Reading a Two-Helix Interface on a DUF523 Protein, One Variant at a Time

A lysine on a target helix is the most distinctive feature of this site. It offers a positive charge beside two asparagines and a leucine, so a binder has to satisfy charge, polarity and grease within a few residues. The target is a bacterial DUF523 domain-containing protein, from a family named for its unknown function.

The calls on binding below were read from modelled interfaces, so structures and outcomes alike are computed, not measured.

Target sequence: MIFISACLVGQNVRYDGGNKLNNNLKKLVDQGIAKPICPEILGGLSTPRNPAEIVGGDGFDVLENKAKIIDNQGNDVTQEYVNGAMKALDTCQKMNCKTLILKSDSPTCSSENIYTGEFNGNKKQGVGIFSALLIKNGIQVYNEKNYNI

Starting binder, a 65-residue minibinder: NPMSPEEREELLRELRQAGFTEESSLSDILEFILRKGKIPDFDSDEEFDRFIEELRELREEMAQV

The predicted pose of the binder on its target:
């Protein structure tokens, strides 16, 4: 089973209450070929919510307790994000998922680049915490920019 | 642009070699295509719809002698 970030298929689950609809990815879900997933909602985070960035590394460093996920109000939201990512991984494993298409530029879903933790729009190479879990479990991750040629 | 006839025939051969059948899910078939880097860039929603329909047709052809 293929899972796709819920915001890419039109669900209003982004931190600002919006989505990043991709019509072709939505058609895959509407036809039952793929399923939507949102680790942050599974973790009990609200919509809308304060935007958050990884501070001190990337998703792998969060899993090793070397980095944290901090929102724009200075709150440590690491546990909520980790719990959500773990629930999402459990869902993927129960559904025999080996491939996901996840939103880029997310502290959870990124597979190439993340924000630096400075809340200034700057990006660095690295993965979100869910992508880090997926990679550690041998699951392939694409994003909305690279899933097709 | 959907698959050329040559690309379509090669894909059918690859799917059969990998053990796919007419009972395989479109999700598993699409996952195989994704991992091979063979998802075309679509210029329109109609081309995407045609691609998905071609995958359904290929699955049905796996049942044919």
């Amino acid at each position: 089973m293929i899972f796709i970030s819920a915001c890419l298929v039109g669900q209003n689950v982004r931190y600002d209450g919006g989505n990043k609809l991709n019509n072709n990815l939505k058609k895959l879900v509407d036809q039952g070929i793929a399923k939507p997933i949102c680790p942050e909602i599974l973790g009990g985070l609200s919509t809308p919510r304060n935007p958050a960035e990884i501070v001190g590394g990337d998703g792998f460093d969060v899993l090793e307790n070397k980095a944290k996920i901090i929102d724009n109000q200075g709150n440590d939201v690491t546990q909520e994000y980790v719990n959500g990512a773990m629930k999402a991984l459990d869902t993927c494993q129960k559904m025999n998922c080996k491939t996901l298409i996840l939103k880029s530029d997310s502290p959870t879903c990124s597979s190439e680049n993340i924000y630096t933790g400075e809340f200034n729009g700057n990006k660095k190479q690295g993965v979100g915490i869910f992508s880090a879990l997926l990679i550690k479990n041998g699951i392939q991750v694409y994003n909305e920019k690279n899933y097709n040629i | 642009n959907p698959m050329s006839p040559e690309e379509r025939e090669e894909l059918l051969r690859e799917l059969r070699q990998a053990g796919f059948t007419e009972e395989s899910s479109l999700s598993d078939i699409l996952e195989f295509i994704l991992r091979k880097g063979k998802i075309p860039d679509f210029d329109s929603d109609e081309e995407f719809d045609r691609f998905i329909e071609e995958l359904r047709e290929l699955r049905e052809e796996m049942a044919q002698v």

The lysine is the target's Lys27, flanked by Asn23, Asn24 and Leu28. Nearby lie the strand residues Ile2, Thr99 and Tyr142, the loop residues Ile33 and Lys98, and a closing stretch of Tyr147, Asn148 and Ile149. The binder met this surface with its second and third helices and the loop between them. In the starting model, the binder's Asp49 formed a salt bridge with Lys27, its Phe48 lay against Asn24, Lys27 and Leu28, and its Glu31 reached Ile2, Lys98 and Thr99. Each variant below was compared with the incumbent, the best design up to that point.

1. L34V + R35K was a poorer predicted binder, and the starting design remained the incumbent. Both positions are on the binder's second helix. Leu34 had touched the target's Tyr142 and Tyr147, with its backbone hydrogen-bonded to Tyr142, while the side chain of Arg35 had bonded to the backbone of Lys98. In the variant, neither new residue was placed reliably. Valine is smaller than leucine and may have filled less space beside the tyrosines, but the two mutations can't be separated.

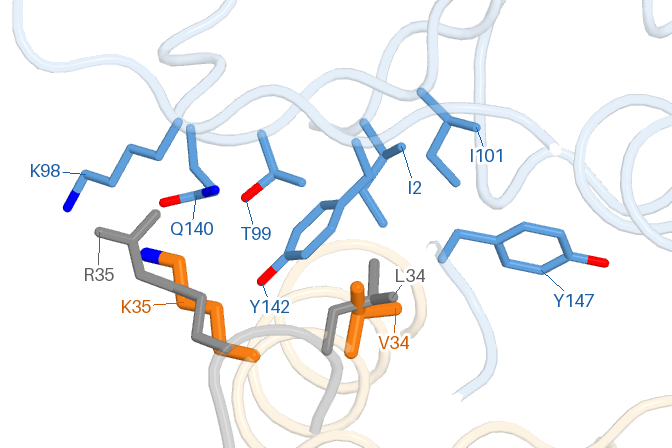
Close-up of L34V + R35K, with the old side chains in gray, the new ones in orange and target residues including Lys98, Tyr142 and Tyr147 in blue. Throughout, dashed lines are the polar contacts of just the one model drawn; some don't hold up in repeat predictions, and the text doesn't count them.

2. E31F + D41L was expected to hurt binding, so the incumbent stayed. On the second helix, Glu31 had bonded to Thr99 and to the backbone of Lys98 and Thr99, and had also touched Ile2. Asp41, in the loop, had only light contact with Asn148 and Ile149. The model gave no dependable position for either replacement. Phenylalanine can't replace the charge or hydrogen bonds of glutamate, which may explain part of the loss.

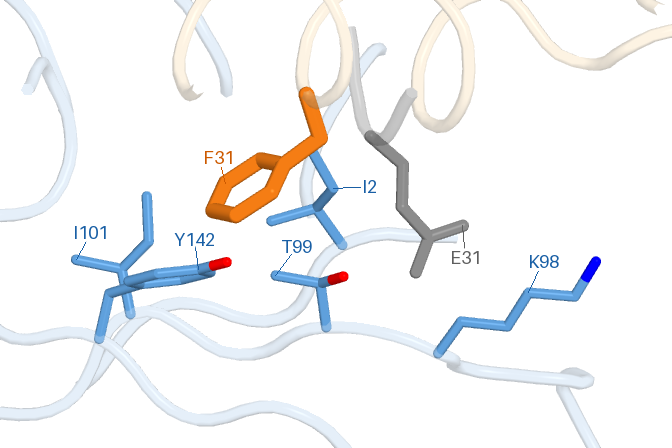
Close-up of E31F near the target's Ile2, Lys98, Thr99, Ile101 and Tyr142.

3. E31D + D45E was a far better predicted binder and became the new incumbent. Asp31 kept its contact with Ile2 and a hydrogen bond to Thr99 but gave up the bonds to the target's backbone. On the third helix, Asp45 had merely rested against Lys27; Glu45 formed a salt bridge with it and a hydrogen bond to Asn23. The binder's Ile39 also gained contact with Tyr147. The longer acid at 45 probably reached the lysine better, though the pair was never split to test this.

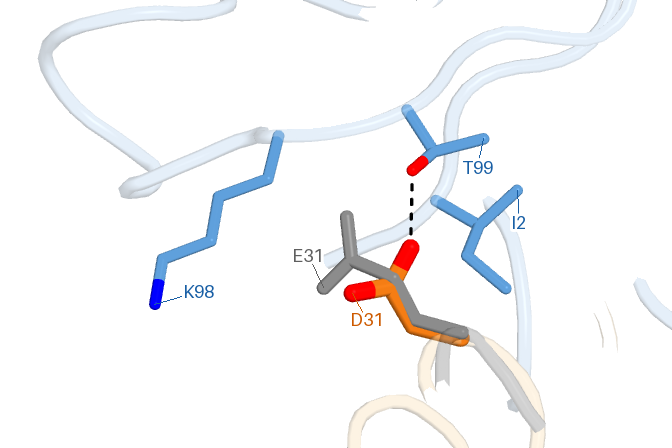
Close-up of E31D beside the target's Ile2, Lys98 and Thr99.

4. P40L + F48L made predicted binding much weaker, and the incumbent was kept. Pro40 sits in the loop, where it had brushed Asn148 and Ile149. Phe48, on the third helix, had covered Asn24, Lys27 and Leu28. Neither leucine settled into a trustworthy position. Losing the broad aromatic ring at 48 is a plausible cause, but the loop change could have contributed.

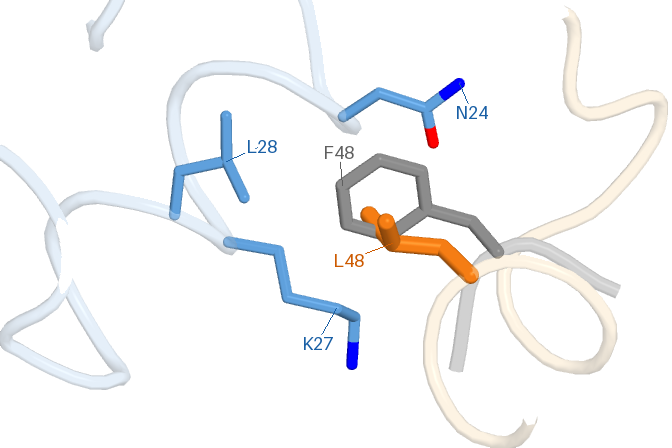
Close-up of F48L against the target's Asn24, Lys27 and Leu28.

5. D31Y, a single mutation, was a far poorer predicted binder, and the incumbent held. Asp31 had touched Ile2 and hydrogen-bonded to Thr99; the model could not place Tyr31 with any confidence. Here the loss belongs to one residue. Tyrosine is much bulkier than aspartate and carries no negative charge, so it probably suited this spot beside Ile2 and Thr99 badly.

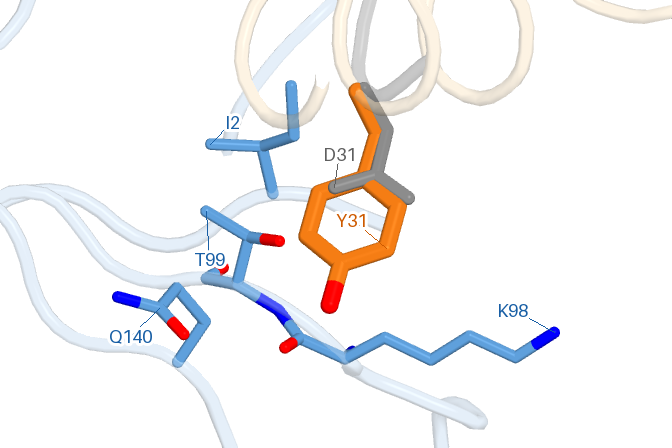
Close-up of D31Y, laid onto the earlier design's pose, with the target's Ile2, Lys98, Thr99 and Gln140.

6. I39M was a better predicted binder and took over as the incumbent. This loop residue stayed against Tyr147 and Asn148 but lost a backbone-to-backbone hydrogen bond with Ile149. Elsewhere in the binder, Ile52 gained contact with Ile33, while the side chain of Leu34 moved off Tyr142. Methionine is longer and more flexible than isoleucine, which may have let it fit the tyrosine better.

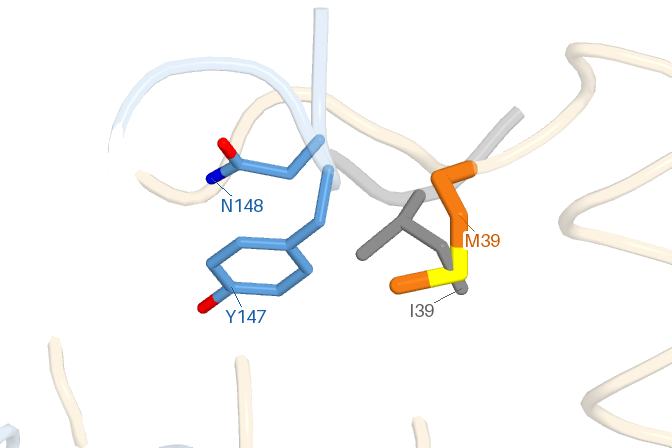
Close-up of I39M with the target's Tyr147 and Asn148.

7. R35L + I52V was expected to hurt binding badly, and the incumbent remained in place. Arg35 had made only glancing contact with Lys98, Thr99 and Tyr142, while Ile52, on the third helix, had rested on Ile33. Both replacements lacked a reliable position. Valine is slightly smaller than isoleucine and may have covered Ile33 less well, but the old contacts don't account for so large a drop.

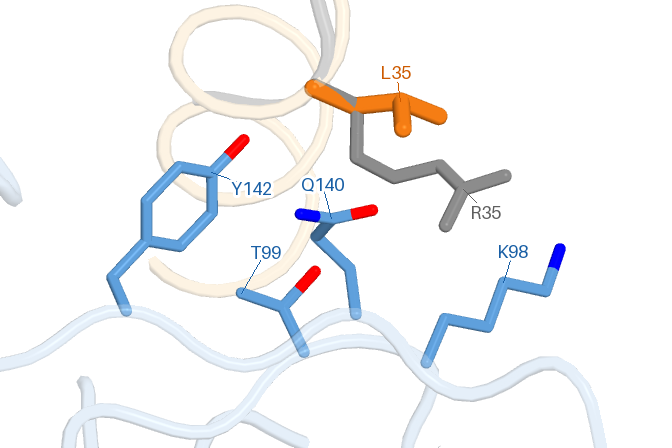
Close-up of R35L, laid onto the earlier design's pose, near the target's Lys98, Thr99, Gln140 and Tyr142.

8. M39I + F48Y was a far poorer predicted binder, leaving the incumbent unchanged. M39I simply reversed the previous gain, and that step had been of ordinary size, so much of this larger loss probably came from F48Y. Phe48 had lain over Asn24, Lys27 and Leu28, and the model gave Tyr48 no settled place there. The added hydroxyl makes the ring more polar, which may have suited the contact with Leu28 poorly.

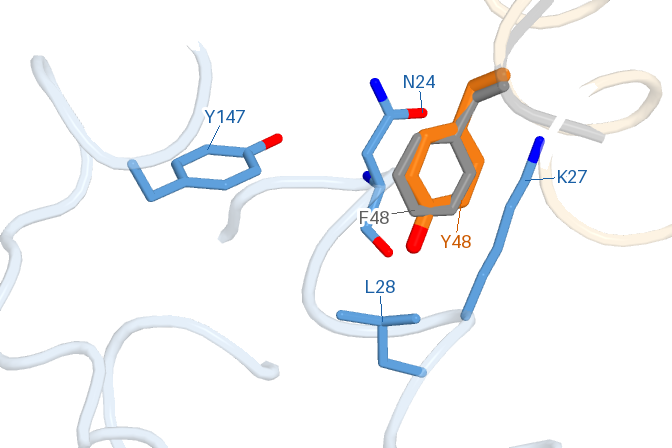
Close-up of F48Y, laid onto the earlier design's pose, with the target's Asn24, Lys27, Leu28 and Tyr147.

9. D31E + M62L gave weaker predicted binding, and the incumbent stayed. Glu31 regained its contacts with Lys98 and Thr99, including side-chain hydrogen bonds to their backbone, and kept those with Ile2 and the Thr99 side chain. Residue 62, late in the third helix, had no lasting contact with the target before or after. On contacts alone, the variant should have looked stronger, so they don't explain the result.

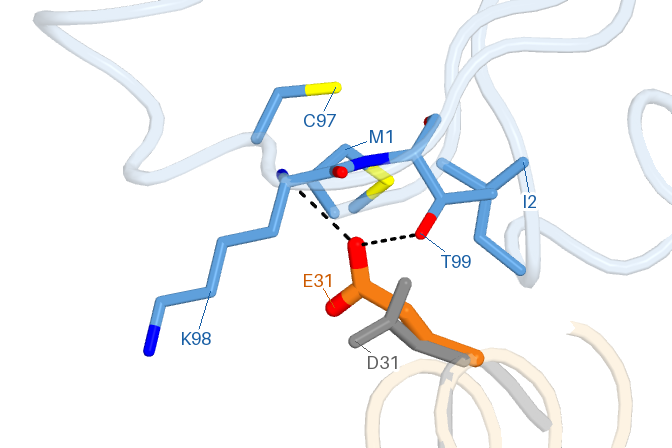
Close-up of D31E with target residues including Ile2, Lys98 and Thr99.

10. L34A + M39I was a much poorer predicted binder, so the incumbent was retained. Leu34 had touched Tyr147, with its backbone bonded to Tyr142, and Met39 had covered Tyr147 and Asn148. Neither replacement was modelled with confidence. M39I again restored the earlier isoleucine, so the extra loss points towards L34A. Alanine is probably too small to fill the space beside the tyrosines.

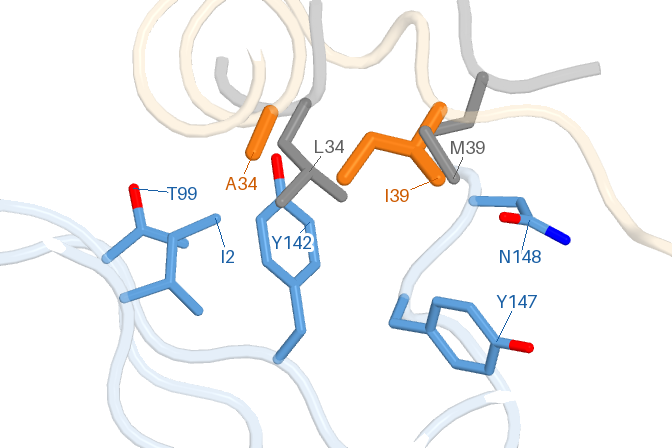
Close-up of L34A + M39I with the target's Ile2, Thr99, Tyr142, Tyr147 and Asn148.

11. D31E + L34I was predicted to bind about as well as the incumbent, which was kept. Glu31 again picked up the wider set of contacts with Lys98 and Thr99. Ile34 touched Tyr142 instead of Tyr147, and the backbone hydrogen bond to Tyr142 was gone. Isoleucine is as greasy as leucine and the same size, which may be why the swap was tolerated, although one mutation could have masked the other.

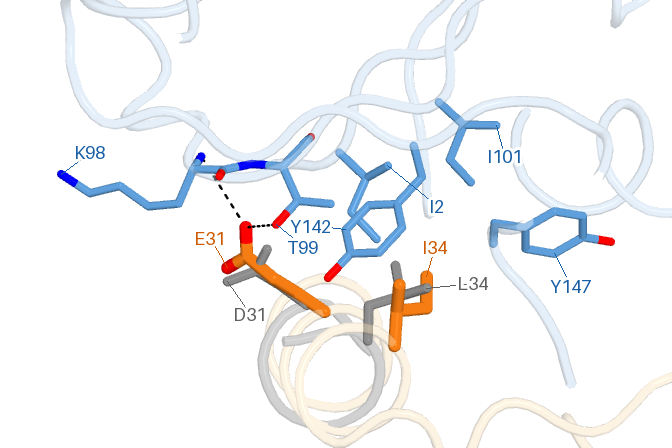
Close-up of D31E + L34I with target residues including Ile2, Lys98, Thr99, Tyr142 and Tyr147.

12. I52L, alone, was a better predicted binder and became the incumbent. On the third helix, Ile52 had rested on Ile33 in a target loop; Leu52 met Leu28 on the target helix instead. Both are greasy partners, so the kind of contact hardly changed. Leucine's different branching perhaps let it fit against Leu28 more neatly.

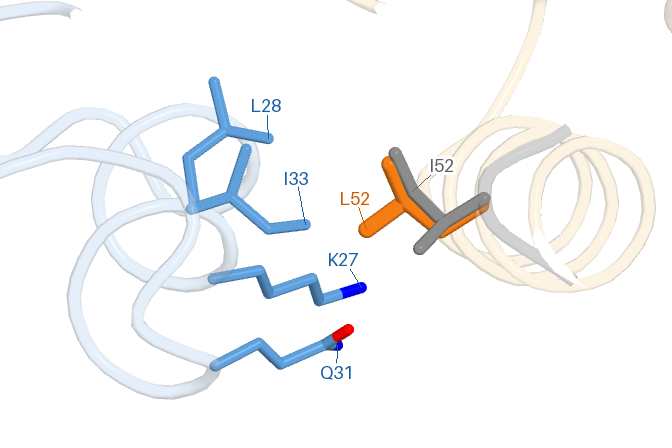
Close-up of I52L with the target's Lys27, Leu28, Gln31 and Ile33.

13. L34R + R56H made for a far poorer predicted binder, and the incumbent stood. Leu34 had held its place by Tyr147 and Tyr142, and Arg56, on the third helix, had hydrogen-bonded to Gln31. Neither new side chain had a dependable position. Arginine brings length and positive charge to a spot that had held a greasy residue, a likely source of trouble, but losing Arg56 may have mattered too.

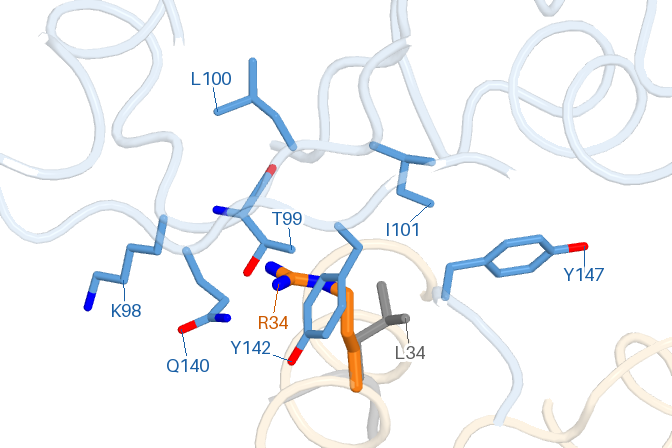
Close-up of L34R, laid onto the earlier design's pose, with target residues including Lys98, Tyr142 and Tyr147.

14. S27F + F48T was expected to hurt binding severely, so nothing was carried forward. Ser27, on the second helix, had touched Ile33 and used its side chain to bond to the backbone of Ile2 and Ile33. Phe48 had again covered Asn24, Lys27 and Leu28. The model lost its grip on both positions. Phenylalanine can't make serine's hydrogen bonds, and threonine lacks an aromatic ring, so either change could be to blame.

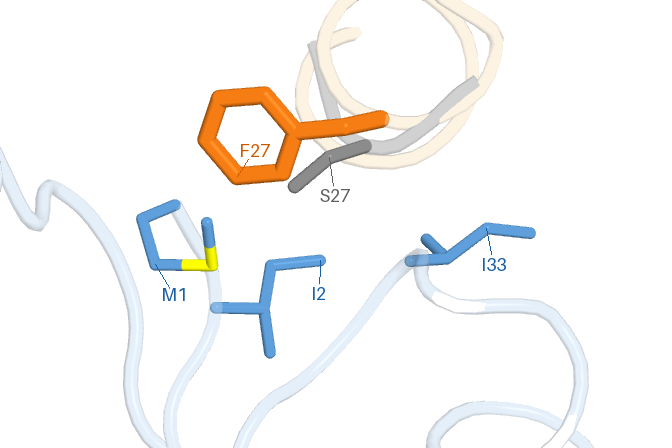
Close-up of S27F with the target's Met1, Ile2 and Ile33.

15. M39L, on its own, was a poorer predicted binder, and the incumbent kept its methionine. Leu39 still touched Tyr147 and Asn148 and even added a backbone-to-backbone hydrogen bond with Ile149. The side chain of the binder's Arg35 also bonded to the backbone of Lys98, and the two positive charges no longer crowded each other. These contacts all look favorable, so they don't explain the loss; methionine's longer, unbranched chain may simply fit better.

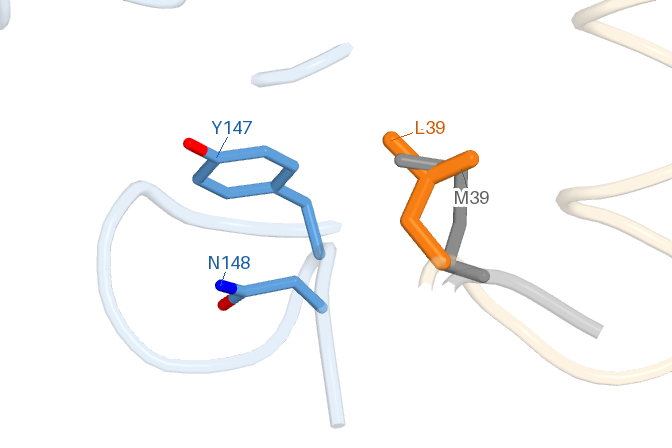
Close-up of M39L with the target's Tyr147 and Asn148.

16. L34I + F42A was a better predicted binder and became the incumbent. Ile34 moved from Tyr147 to Tyr142 and lost its backbone hydrogen bond there. In the loop, Phe42 had lain on Asn148, whereas Ala42 only grazed Asn24. The backbone of Glu45 also lost a hydrogen bond to Lys27. Trimming a large greasy ring from beside a polar asparagine may have helped, but the pair leaves the credit shared.

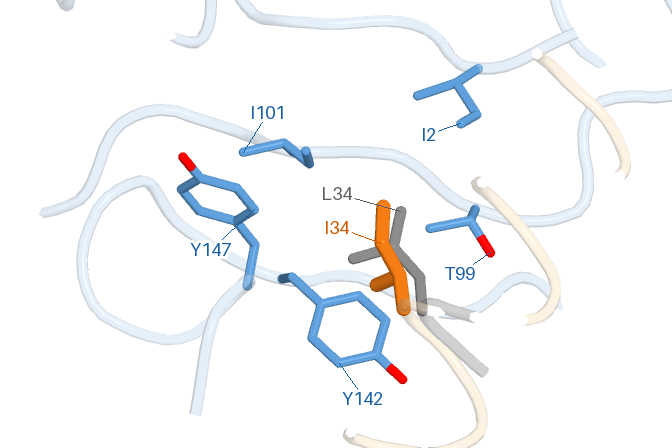
Close-up of L34I with the target's Ile2, Thr99, Ile101, Tyr142 and Tyr147.

17. D43Q left predicted binding essentially unchanged, and the incumbent was kept. This loop residue had no lasting contact with the target as aspartate, and none as glutamine. Removing its negative charge made little difference, probably because it sat too far from the target to matter.

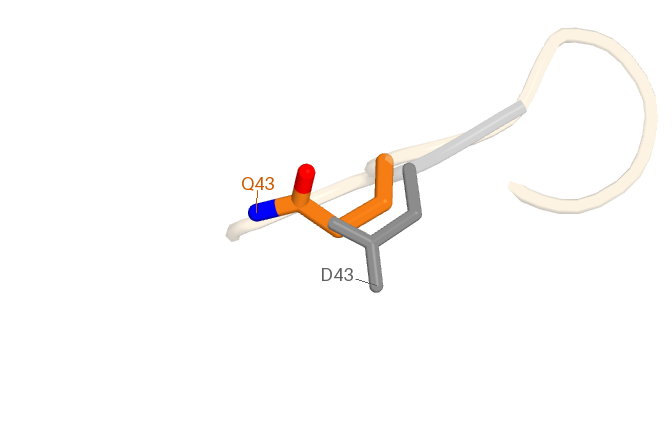
Close-up of D43Q, with no target residue close enough to be drawn.

18. D43Q + E61A was again predicted to bind about as well as the incumbent, which did not change. Gln43 now grazed Asn24, and residue 61, on the third helix, had no steady contact in either form. Ser27 gained contact with Met1. These were small shifts at the margins, in keeping with a level result.

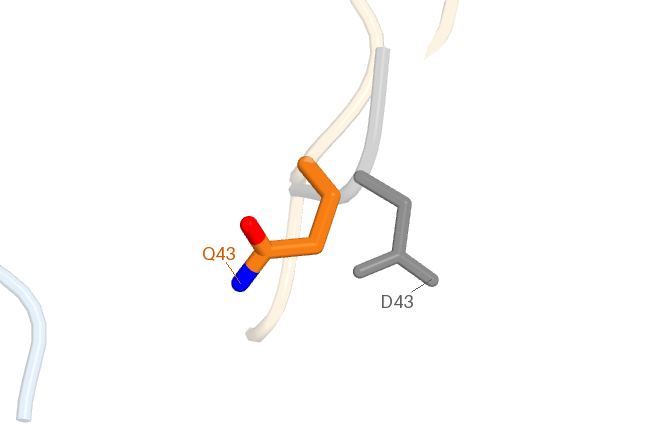
Close-up of D43Q from the variant D43Q + E61A, with no target residue close enough to be drawn.

The overall best was the variant from trial 16, a far better predicted binder than the starting design. It carried E31D, L34I, I39M, F42A, D45E and I52L.

Final binder: NPMSPEEREELLRELRQAGFTEESSLSDILDFIIRKGKMPDADSEEEFDRFLEELRELREEMAQV

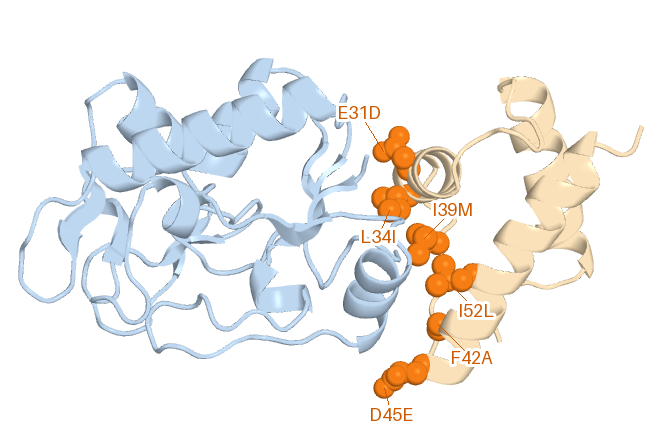
The whole final complex, with the target in pale blue, the binder in pale orange and the side chains that differ from the start as orange spheres.

What does this target want from a binder? The predictions favor acids facing Lys27. In the final model, both Glu45 and Asp49 formed salt bridges with it, although Asp49 was never varied and D45E was tested only alongside E31D. Next to them, position 48 appears to want phenylalanine: leucine, tyrosine and threonine all came with large losses, though always in company with another mutation.

Position 31 favors a small acid near Ile2 and Thr99. Aspartate served well, and glutamate ranged from level to worse in pairs despite making more contacts. Tyrosine failed badly by itself, so bulky aromatics are best avoided there.

Greasy side chains suit the positions around them, but their shape matters. Position 39, by Tyr147 and Asn148, favors methionine over isoleucine or leucine, each comparison resting on a single mutation. Position 52 favors leucine over isoleucine, also on a clean test. Position 34, by the tyrosines, accepts leucine or isoleucine, while valine, alanine and arginine all appeared in losing pairs.

Other lessons are softer. Serine at 27 is worth keeping for its hydrogen bonds to the target's backbone, and arginine at 56 for its bond to Gln31, though each was changed only in a losing pair. Alanine at 42 was part of a gain. Positions 43 and 61, away from the contact surface, seem free to vary. Above all, a longer tally of contacts did not reliably mean a better predicted binder.